Biochemist: The target is NADH dehydrogenase [ubiquinone] 1 alpha subcomplex subunit 2 from Schistosomatidae: MAKFGAKVRELRFLVAHTAPSSAGIRDFISRHYLSLKSANPHVKFMIRESEGITPKVFARYEMGKEDYISVANNTADDIISRLKTLDRV

The starting binder is an antibody Fv, numbered sequentially along each chain: VH: QVQLVQSGAEVKKPGSSVKVSCKASGYTFTDYDYSWVRQAPGQGLEYLGIIALLFDSTNYNEKFKGRVTITADKSTSTAYMELSSLRSEDTAVYYCARANLNVLSEEDGFDVWGQGTMVTVSS VL: DVVMTQSPLSLPVTLGQPASISCRSSQSLVFFRGVNLLYWFQQRPGQSPRRLIYKASDRASGVPDRFSGSGSGTDFTLKISRVEAEDVGVYYCMQLLQFPHTFGQGTKLEIK

In silico complex, binder last:
């Protein structure tokens, strides 16, 4: 599971309040978010909740650069494994 | 039974290092995170840091960064804390605690603590 | 760091009477879905800390029901409905939302 490199400055977790497509990211946040946050002291963590959003995880890097993964209908385990794709060394 | 058992008291000279062990029993060691907390005589609790076994990663209170190292040995179900460049103000009881950072669990927080290890730093 | 401020720091109580301990945080402790990451610990003389309350108001297994936690956001309270002799010790609040995790200064409860 991911320990992020120094180039990752921020992770933003976009989650719908109730929509089924966000069930996995809601589960991930409840079960794993705090441990992941504690494991990555250089990274700023944010959760953005809204009724009308599609669940995503954004990474912000140097110079305002960003990338994201869409996690709609992913399980918490899917999200754990896919977070690595946001790492930059 | 679920428990954390720590190594015995230590008397150390300034400038040396101490390594305290914390052995888990009665549950699956790797399902949890482990935190270290200290308490100087007559003082409150002070947080040192955590090892997150799921992520194989550590984080330290900046106050101690550079002097504290937290490790674990999964084969013996034991967590360790090493504090280097000891000073007299490091005299304290050092505790390990099992940490569950899963808010859906009744084990949330620091639900199991070791018995504490007295570390005395004197000339 | 999140500063945790307890009051009172010393709490002499008559046996059988209620006790109340306040804990304030320098920022909100509300996490995802309204969960308050505020915890109460009891440390009896010569012993390790023992978890009393997790998530601000949930009583840990084996903790007598005379202990209760309440509050949200930045203001939290631990109450003991009727103090018993075994309740002597120091009580700490702790937050787990931000790293480093931080404790209040402690409240020493004594029988007067």
């Amino acid at each position: 599971m991911a320990k992020f490199g120094a180039k990752v400055r921020e992770l933003r977790f976009l989650v719908a309040h109730t929509a089924p497509s966000s069930a996995g990211i809601r589960d991930f946040i409840s079960r794993h978010y705090l441990s992941l946050k504690s494991a990555n002291p250089h990274v700023k963590f944010m959760i953005r909740e809204s009724e009308g959003i599609t669940p995503k995880v954004f990474a912000r890097y140097e110079m305002g650069k960003e990338d994201y993964i869409s996690v709609a209908n992913n399980t918490a385990d899917d999200i754990i494994s896919r977070l690595k794709t946001l790492d930059r060394v | 039974q679920v428990q954390l058992v720590q190594s015995g008291a230590e008397v150390k000279k300034p400038g040396s290092s101490v390594k305290v062990s914390c052995k888990a029993s009665g549950y699956t060691f790797t399902d949890y995170d482990y935190s270290w907390v200290r308490q100087a005589p007559g003082q409150g609790l002070e947080y040192l840091g955590i090892i997150a076994l799921l992520f194989d990663s550590t984080n330290y209170n900046e106050k101690f960064k550079g002097r504290v190292t937290i490790t674990a040995d999964k084969s013996t179900s034991t967590a360790y804390m090493e504090l280097s460049s000891l000073r007299s103000e490091d005299t304290a009881v050092y505790y390990c605690a099992r940490a569950n950072l899963n808010v859906l669990s009744e084990e949330d927080g620091f639900d199991v603590w070791g018995q504490g290890t007295m570390v005395t730093v004197s000339s | 760091d999140v500063v945790m401020t307890q009051s009172p720091l010393s709490l002499p109580v008559t046996l059988g009477q209620p006790a109340s301990i306040s804990c304030r945080s320098s920022q909100s402790l509300v996490f995802f879905r309204g969960v308050n990451l505020l915890y109460w610990f009891q440390q009896r003389p010569g012993q390790s800390p023992r978890r009393l309350i997790y998530k601000a108001s949930d009583r840990a297994s084996g903790v007598p029901d005379r202990f209760s936690g309440s509050g949200s956001g930045t203001d939290f309270t631990l109450k003991i409905s009727r103090v018993e002799a075994e309740d002597v010790g120091v009580y700490y609040c702790m937050q787990l939302l931000q790293f480093p995790h931080t404790f209040g200064q402690g409240t020493k409860l004594e029988i007067k």

Where do they meet?

Structural biologist: Mostly along the target's helical stretch from Arg26 to Ala39. Heavy-chain Phe55, in CDR-H2, rests against target Met1, Ser35, Leu36 and Ala39, while CDR-H3 covers target Ser30, Arg31, Leu34 and Ser35. In CDR-L1, light-chain Phe31 and Phe32 meet a largely hydrophobic target patch that includes Val15, Ile29, Tyr33, Leu34 and Ile47. None of these binders has been made or tested; structures and binding effects alike are predictions.

Biochemist: The first trial combines heavy-chain E107Q and light-chain F99E. Is that harmful or helpful?

Structural biologist: Helpful, the prediction says. Light-chain Phe99, in CDR-L3, only grazes target Ser38, whereas glutamate sits against it and forms a hydrogen bond. Heavy-chain residue 107, in CDR-H3, has no steady contact either way. A polar partner for the serine is a plausible explanation, though neither substitution is isolated. Both carry forward into the current lead.

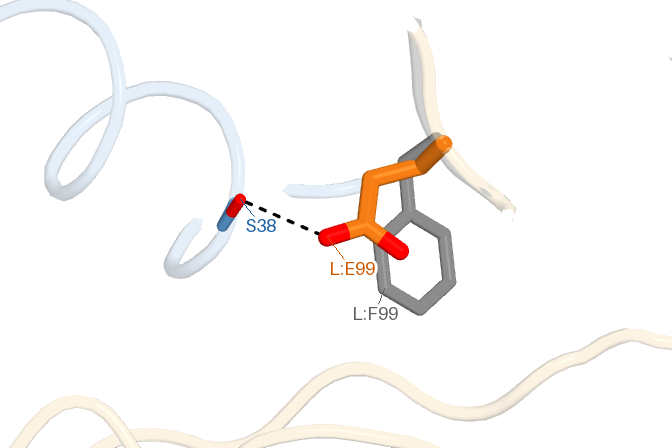
Light-chain F99E beside target Ser38, with the old side chain gray, the new one orange and the target residue blue. Throughout, dashed lines are the polar contacts of just the one model drawn; the text counts only contacts that most of the models share.

Biochemist: Is heavy-chain L104W with light-chain L37K expected to keep, gain or lose binding?

Structural biologist: It is likely to lose a great deal. Heavy-chain Leu104 lies against target Ser30 and Arg31; tryptophan hydrogen-bonds to Ser30 but leaves Arg31. Light-chain Lys37 still meets target Leu34, placing a charge beside a hydrophobic side chain. Light-chain Phe32 also loses target Val15, and light-chain Leu97 its backbone hydrogen bond to target Lys37. Either bulk or charge could be responsible.

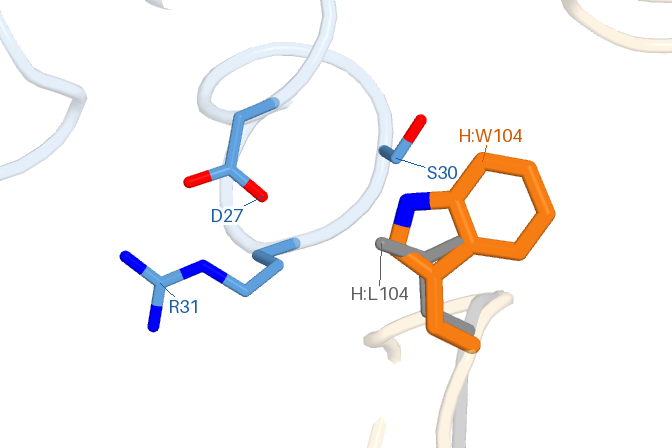
Heavy-chain L104W with target Asp27, Ser30 and Arg31.

Biochemist: Do heavy-chain L54G and F55W compromise binding relative to the current lead?

Structural biologist: No, they are predicted to roughly match it. Glycine gives up the leucine's contact with target His32. Tryptophan keeps target Ser35, Leu36 and Ala39, trades Ala2 for Ile80 and hydrogen-bonds to Ser35. A larger aromatic seems acceptable, although a gain and a loss could be cancelling. Neither substitution is kept.

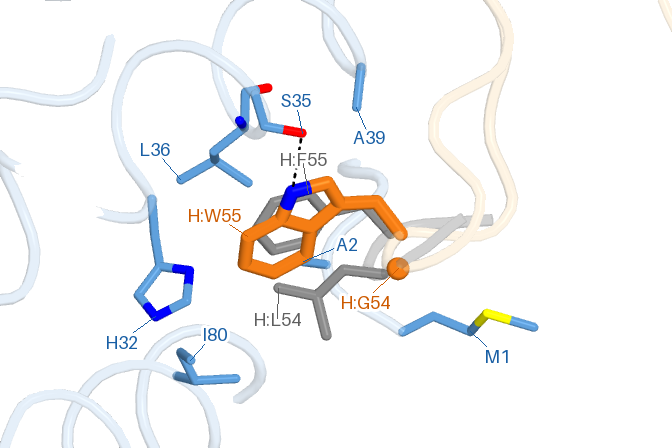
Heavy-chain L54G and F55W with target His32, Ser35, Leu36, Ala39 and Ile80.

Biochemist: Describe the change in predicted affinity from light-chain F31I and L37Y.

Structural biologist: Predicted affinity falls sharply. In the current lead, light-chain Phe31 contacts target Ile29, Tyr33 and Leu34, and light-chain Leu37 also meets that leucine. The variant cannot be placed reliably on the target, so its contacts are unknown. Removing one ring and adding another may spoil the fit around target Leu34.

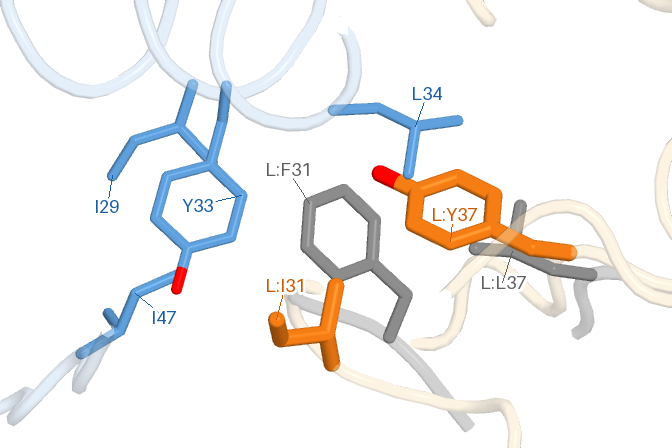
Light-chain F31I and L37Y with target Ile29, Tyr33, Leu34 and Ile47.

Biochemist: Is heavy-chain F55S with light-chain F31W likely to hurt the interaction?

Structural biologist: Yes, it is predicted to hurt badly, and no dependable binding arrangement emerges. Serine would offer little to target Ala2, Ser35, Leu36 and Ala39, which heavy-chain Phe55 covers in the current lead. Tryptophan might crowd the patch around target Tyr33. The two effects cannot be separated.

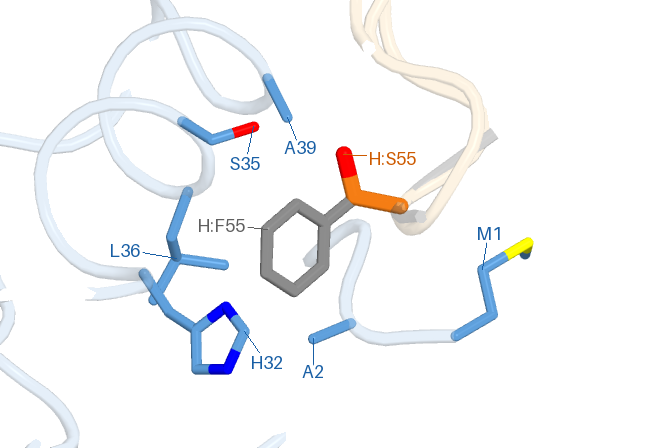
Heavy-chain F55S, overlaid on the earlier design's pose, with target Ala2, Ser35, Leu36 and Ala39.

Biochemist: Does heavy-chain F55Q alone undermine what the current lead does well?

Structural biologist: Yes, it undermines predicted binding. Glutamine retains target Ser35 and Ala39 but loses Ala2 and Leu36. Both lost partners are nonpolar, which suggests that a flexible amide is a poor substitute for a broad hydrophobic ring here.

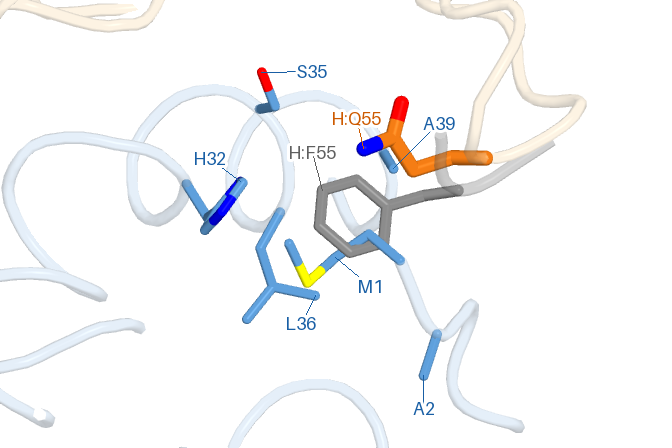
Heavy-chain F55Q with target Ala2, Ser35, Leu36 and Ala39.

Biochemist: Are heavy-chain L101K and D108S, both in CDR-H3, harmful or helpful?

Structural biologist: Helpful, as modelled. Lysine preserves the leucine's contacts with target Leu34 and Ser35 and adds a hydrogen bond to Ser38. Its hydrocarbon stem can plausibly stand in for leucine while its amine reaches a polar partner. Heavy-chain residue 108 has no lasting contact before or after, but removing its charge may contribute. Although heavy-chain Asn59 loses target Pro41, both substitutions join the current lead.

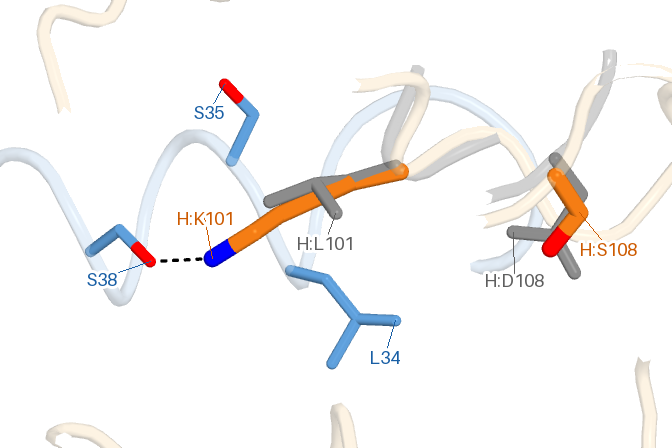
Heavy-chain L101K and D108S with target Leu34, Ser35 and Ser38.

Biochemist: Should heavy-chain S57G keep, gain or lose binding?

Structural biologist: It is expected to gain, and it carries forward. The contacts do not readily explain why. This CDR-H2 serine hydrogen-bonds to the backbone of target Ala39, whereas glycine merely brushes Lys3 and Ala39. Meanwhile, heavy-chain Phe55 exchanges target Ala39 for His32. Perhaps glycine lets the loop settle more comfortably.

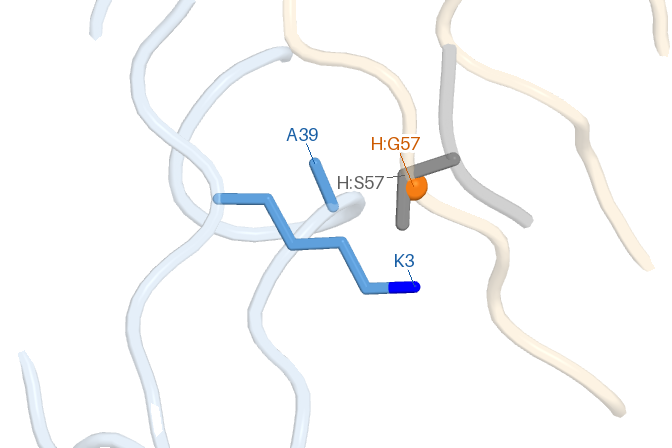
Heavy-chain S57G with target Lys3 and Ala39.

Biochemist: Does heavy-chain F55R with light-chain L37D compromise binding?

Structural biologist: Yes, predicted binding is severely compromised, and the complex is too uncertain to read contacts from. Heavy-chain Phe55 in the current lead meets target Ala2, His32, Ser35 and Leu36, and light-chain Leu37 meets target Leu34. Both substitutions would bring charges toward leucines, which probably cannot repay the cost of stripping away their water.

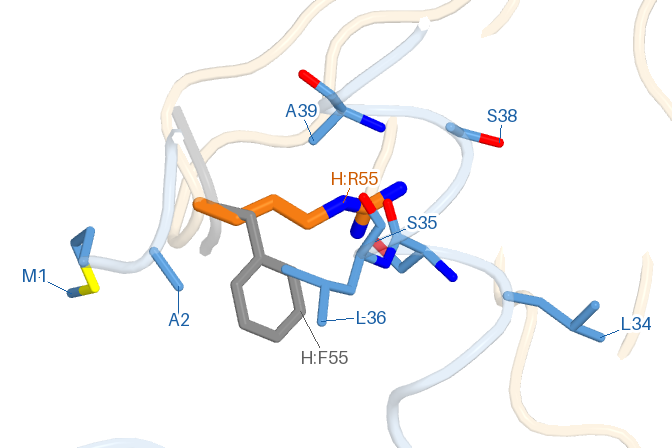
Heavy-chain F55R, overlaid on the earlier design's pose, with target Ala2, Leu34, Ser35 and Leu36.

Biochemist: How does predicted affinity change with heavy-chain F55V and light-chain F32A?

Structural biologist: Predicted affinity falls steeply, with no trustworthy placement of the antibody. Light-chain Phe32 normally spans target Val15, Arg26, Ile29, Ile47 and Glu49, a surface alanine could hardly cover. Valine shrinks the heavy-chain contact residue too, so the pair probably weakens separate anchors at once.

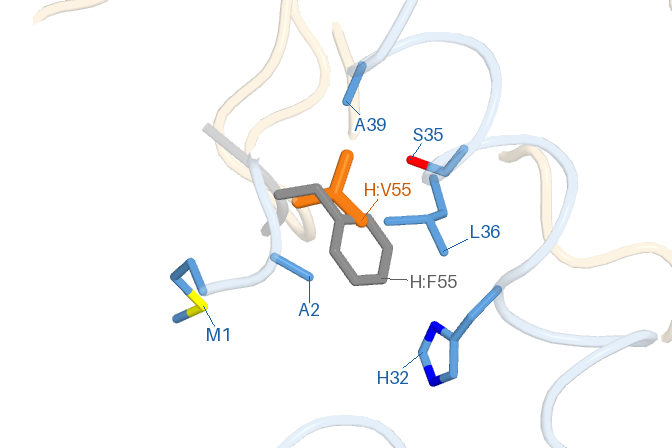
Heavy-chain F55V, overlaid on the earlier design's pose, with target Ala2, His32, Ser35 and Leu36.

Biochemist: Is heavy-chain N102S with light-chain L96V likely to hurt the interaction?

Structural biologist: Yes, it likely hurts. Local contacts do not explain it: heavy-chain residue 102 still meets target Arg31, and light-chain residue 96 still skims target Leu34. Elsewhere, heavy-chain Lys101 loses target Leu34 and its hydrogen bond to Ser38, and light-chain Arg33 loses its bond to the backbone of target His17. New contacts with target Ile29, His32 and Ile80 apparently fail to compensate. The original side chains may help position the loops.

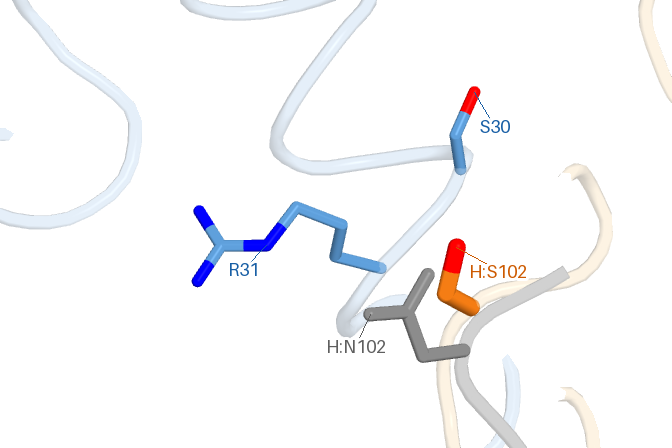
Heavy-chain N102S with target Ser30 and Arg31.

Biochemist: Does heavy-chain F55D undermine the current lead?

Structural biologist: Yes, it undermines the modelled binding. Aspartate contacts target Met1 and Lys3 instead of Ala2, His32, Ser35 and Leu36. Heavy-chain Asn59 also loses its packing against target Ser38, and light-chain Gln98 its hydrogen bond to target Lys37. Even with a lysine nearby, a small acid seems unable to replace the ring.

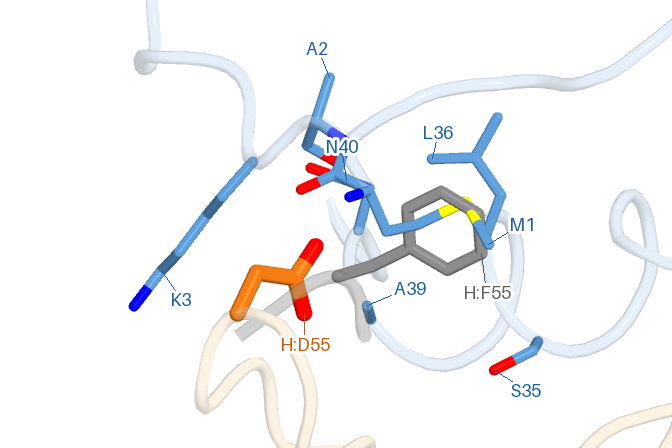
Heavy-chain F55D with target Met1, Ala2, Lys3, Ser35 and Leu36.

Biochemist: Is heavy-chain F55V with heavy-chain T58L harmful or helpful?

Structural biologist: Harmful, by the prediction. Valine reaches target Met1, Ser35 and Ala39 but misses Ala2, His32 and Leu36. Heavy-chain residue 58 stays at the fringe, near target Ser38, Ala39 and Pro41. Heavy-chain Asn59 no longer nestles against target Ser38, and light-chain Arg33 loses its bond to target His17. Hydrophobicity without the ring's reach may be insufficient, though T58L could share the blame.

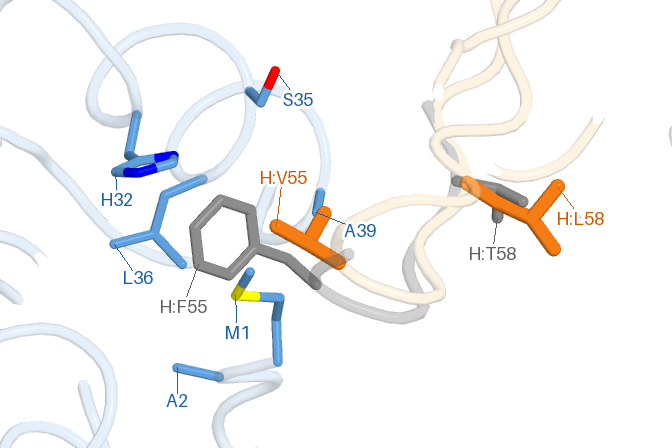
Heavy-chain F55V and T58L with target Met1, His32, Ser35, Leu36 and Ala39.

Biochemist: Are heavy-chain F55I and V103N expected to keep, gain or lose binding?

Structural biologist: They are expected to lose heavily. Isoleucine retains target Ala2, Ser35 and Leu36 but drops His32. Heavy-chain Asn103 preserves the backbone hydrogen bond with target Ser30, yet its packing moves from Ser30 to Leu34. Heavy-chain Lys101 loses target Leu34, Ser35 and Ser38, while the light chain regains some contacts. A disturbed CDR-H3 may compound the loss of the ring.

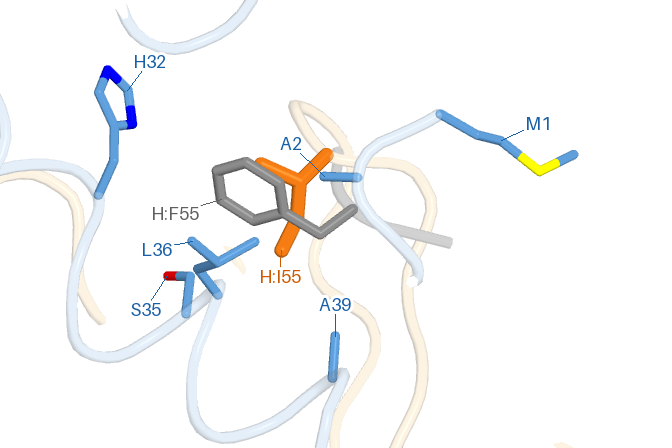
Heavy-chain F55I with target Ala2, His32, Ser35 and Leu36.

Biochemist: Does heavy-chain L104T compromise binding?

Structural biologist: No, its predicted binding about matches the current lead's. Leucine rests against target Ser30, while threonine makes only glancing contact with Ser30 and Arg31. This polar edge seems to gain little from a hydrophobic side chain. Leucine stays.

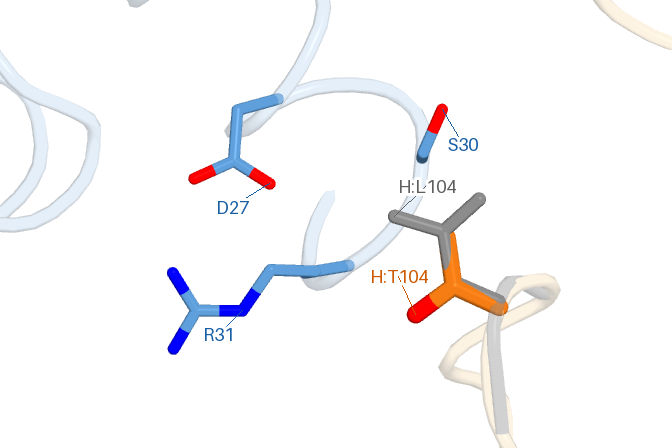
Heavy-chain L104T with target Asp27, Ser30 and Arg31.

Biochemist: Describe the change in predicted affinity from light-chain F31V.

Structural biologist: Predicted affinity falls. Phenylalanine lies against target Tyr33 and Leu34, whereas valine scarcely reaches them or Ile47. As the only substitution, it suggests that this patch needs more length and surface than a short branched side chain supplies.

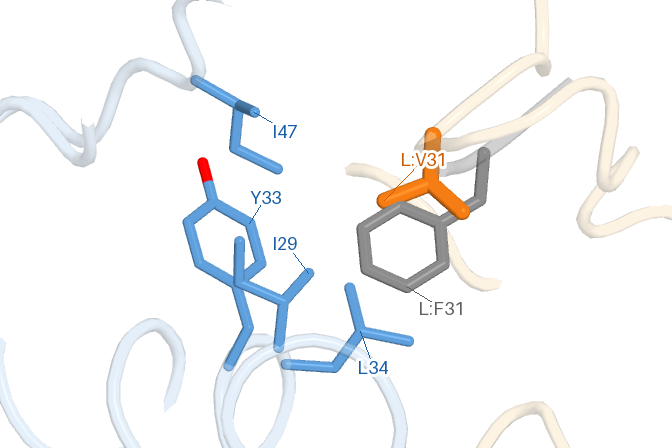
Light-chain F31V with target Ile29, Tyr33, Leu34 and Ile47.

Biochemist: Is light-chain L37V likely to hurt the interaction?

Structural biologist: No, the predicted interaction stays about the same. Valine maintains the contact with target Leu34, and light-chain Phe31 picks up target Ile29 and Ile47. A smaller aliphatic residue appears sufficient, but the current lead is unchanged.

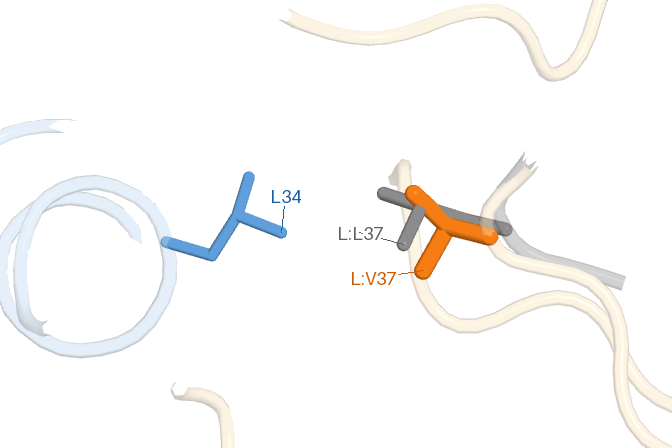
Light-chain L37V with target Leu34.

Biochemist: Which design ranks best overall?

Structural biologist: The one carrying heavy-chain S57G, L101K, E107Q and D108S with light-chain F99E. It is predicted to bind far better than the start, with a confidently modelled interface. Its sequence is: VH: QVQLVQSGAEVKKPGSSVKVSCKASGYTFTDYDYSWVRQAPGQGLEYLGIIALLFDGTNYNEKFKGRVTITADKSTSTAYMELSSLRSEDTAVYYCARANKNVLSEQSGFDVWGQGTMVTVSS VL: DVVMTQSPLSLPVTLGQPASISCRSSQSLVFFRGVNLLYWFQQRPGQSPRRLIYKASDRASGVPDRFSGSGSGTDFTLKISRVEAEDVGVYYCMQLLQEPHTFGQGTKLEIK

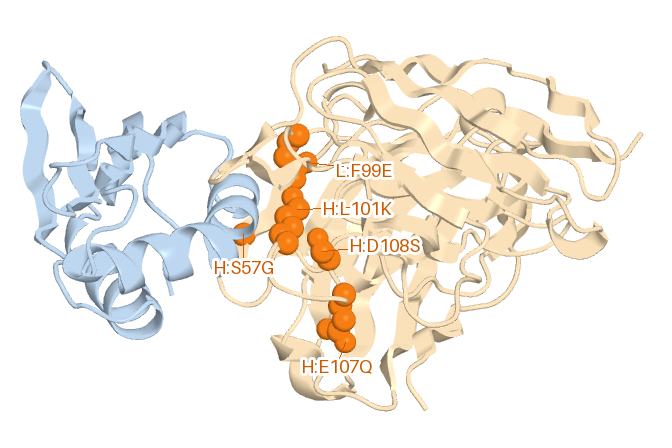
The whole final complex, with the target pale blue, the binder pale orange and side chains that differ from the start as orange spheres.

Biochemist: What does this target want from a binder?

Structural biologist: The predictions favor aromatic anchors on both chains. Heavy-chain position 55 suits phenylalanine against target His32, Ser35 and Leu36; tryptophan keeps pace, though it appears only alongside heavy-chain L54G. Light-chain Phe31 and Phe32 cover the hydrophobic patch, with the case for Phe32 resting on its contacts and a paired substitution. Light-chain position 37 suits leucine or valine beside target Leu34.

They also favor hydrogen-bond partners for target Ser38, namely heavy-chain Lys101 and light-chain Glu99, although each arrives together with the removal of a CDR-H3 acid. Glycine is preferred to serine at heavy-chain 57, while heavy-chain 104 accepts leucine or threonine. The best design also retains hydrogen bonds from heavy-chain Asp33, Asn59 and Val103 to target Ser35, Ser38 and Ser30, respectively.

The predictions argue against non-aromatic residues at heavy-chain 55 and against shrinking the CDR-L1 rings. On the weaker evidence of paired substitutions, they also discourage charge or bulk at light-chain 37, tryptophan at light-chain 31 or heavy-chain 104, and changes that draw heavy-chain Lys101 away from the target.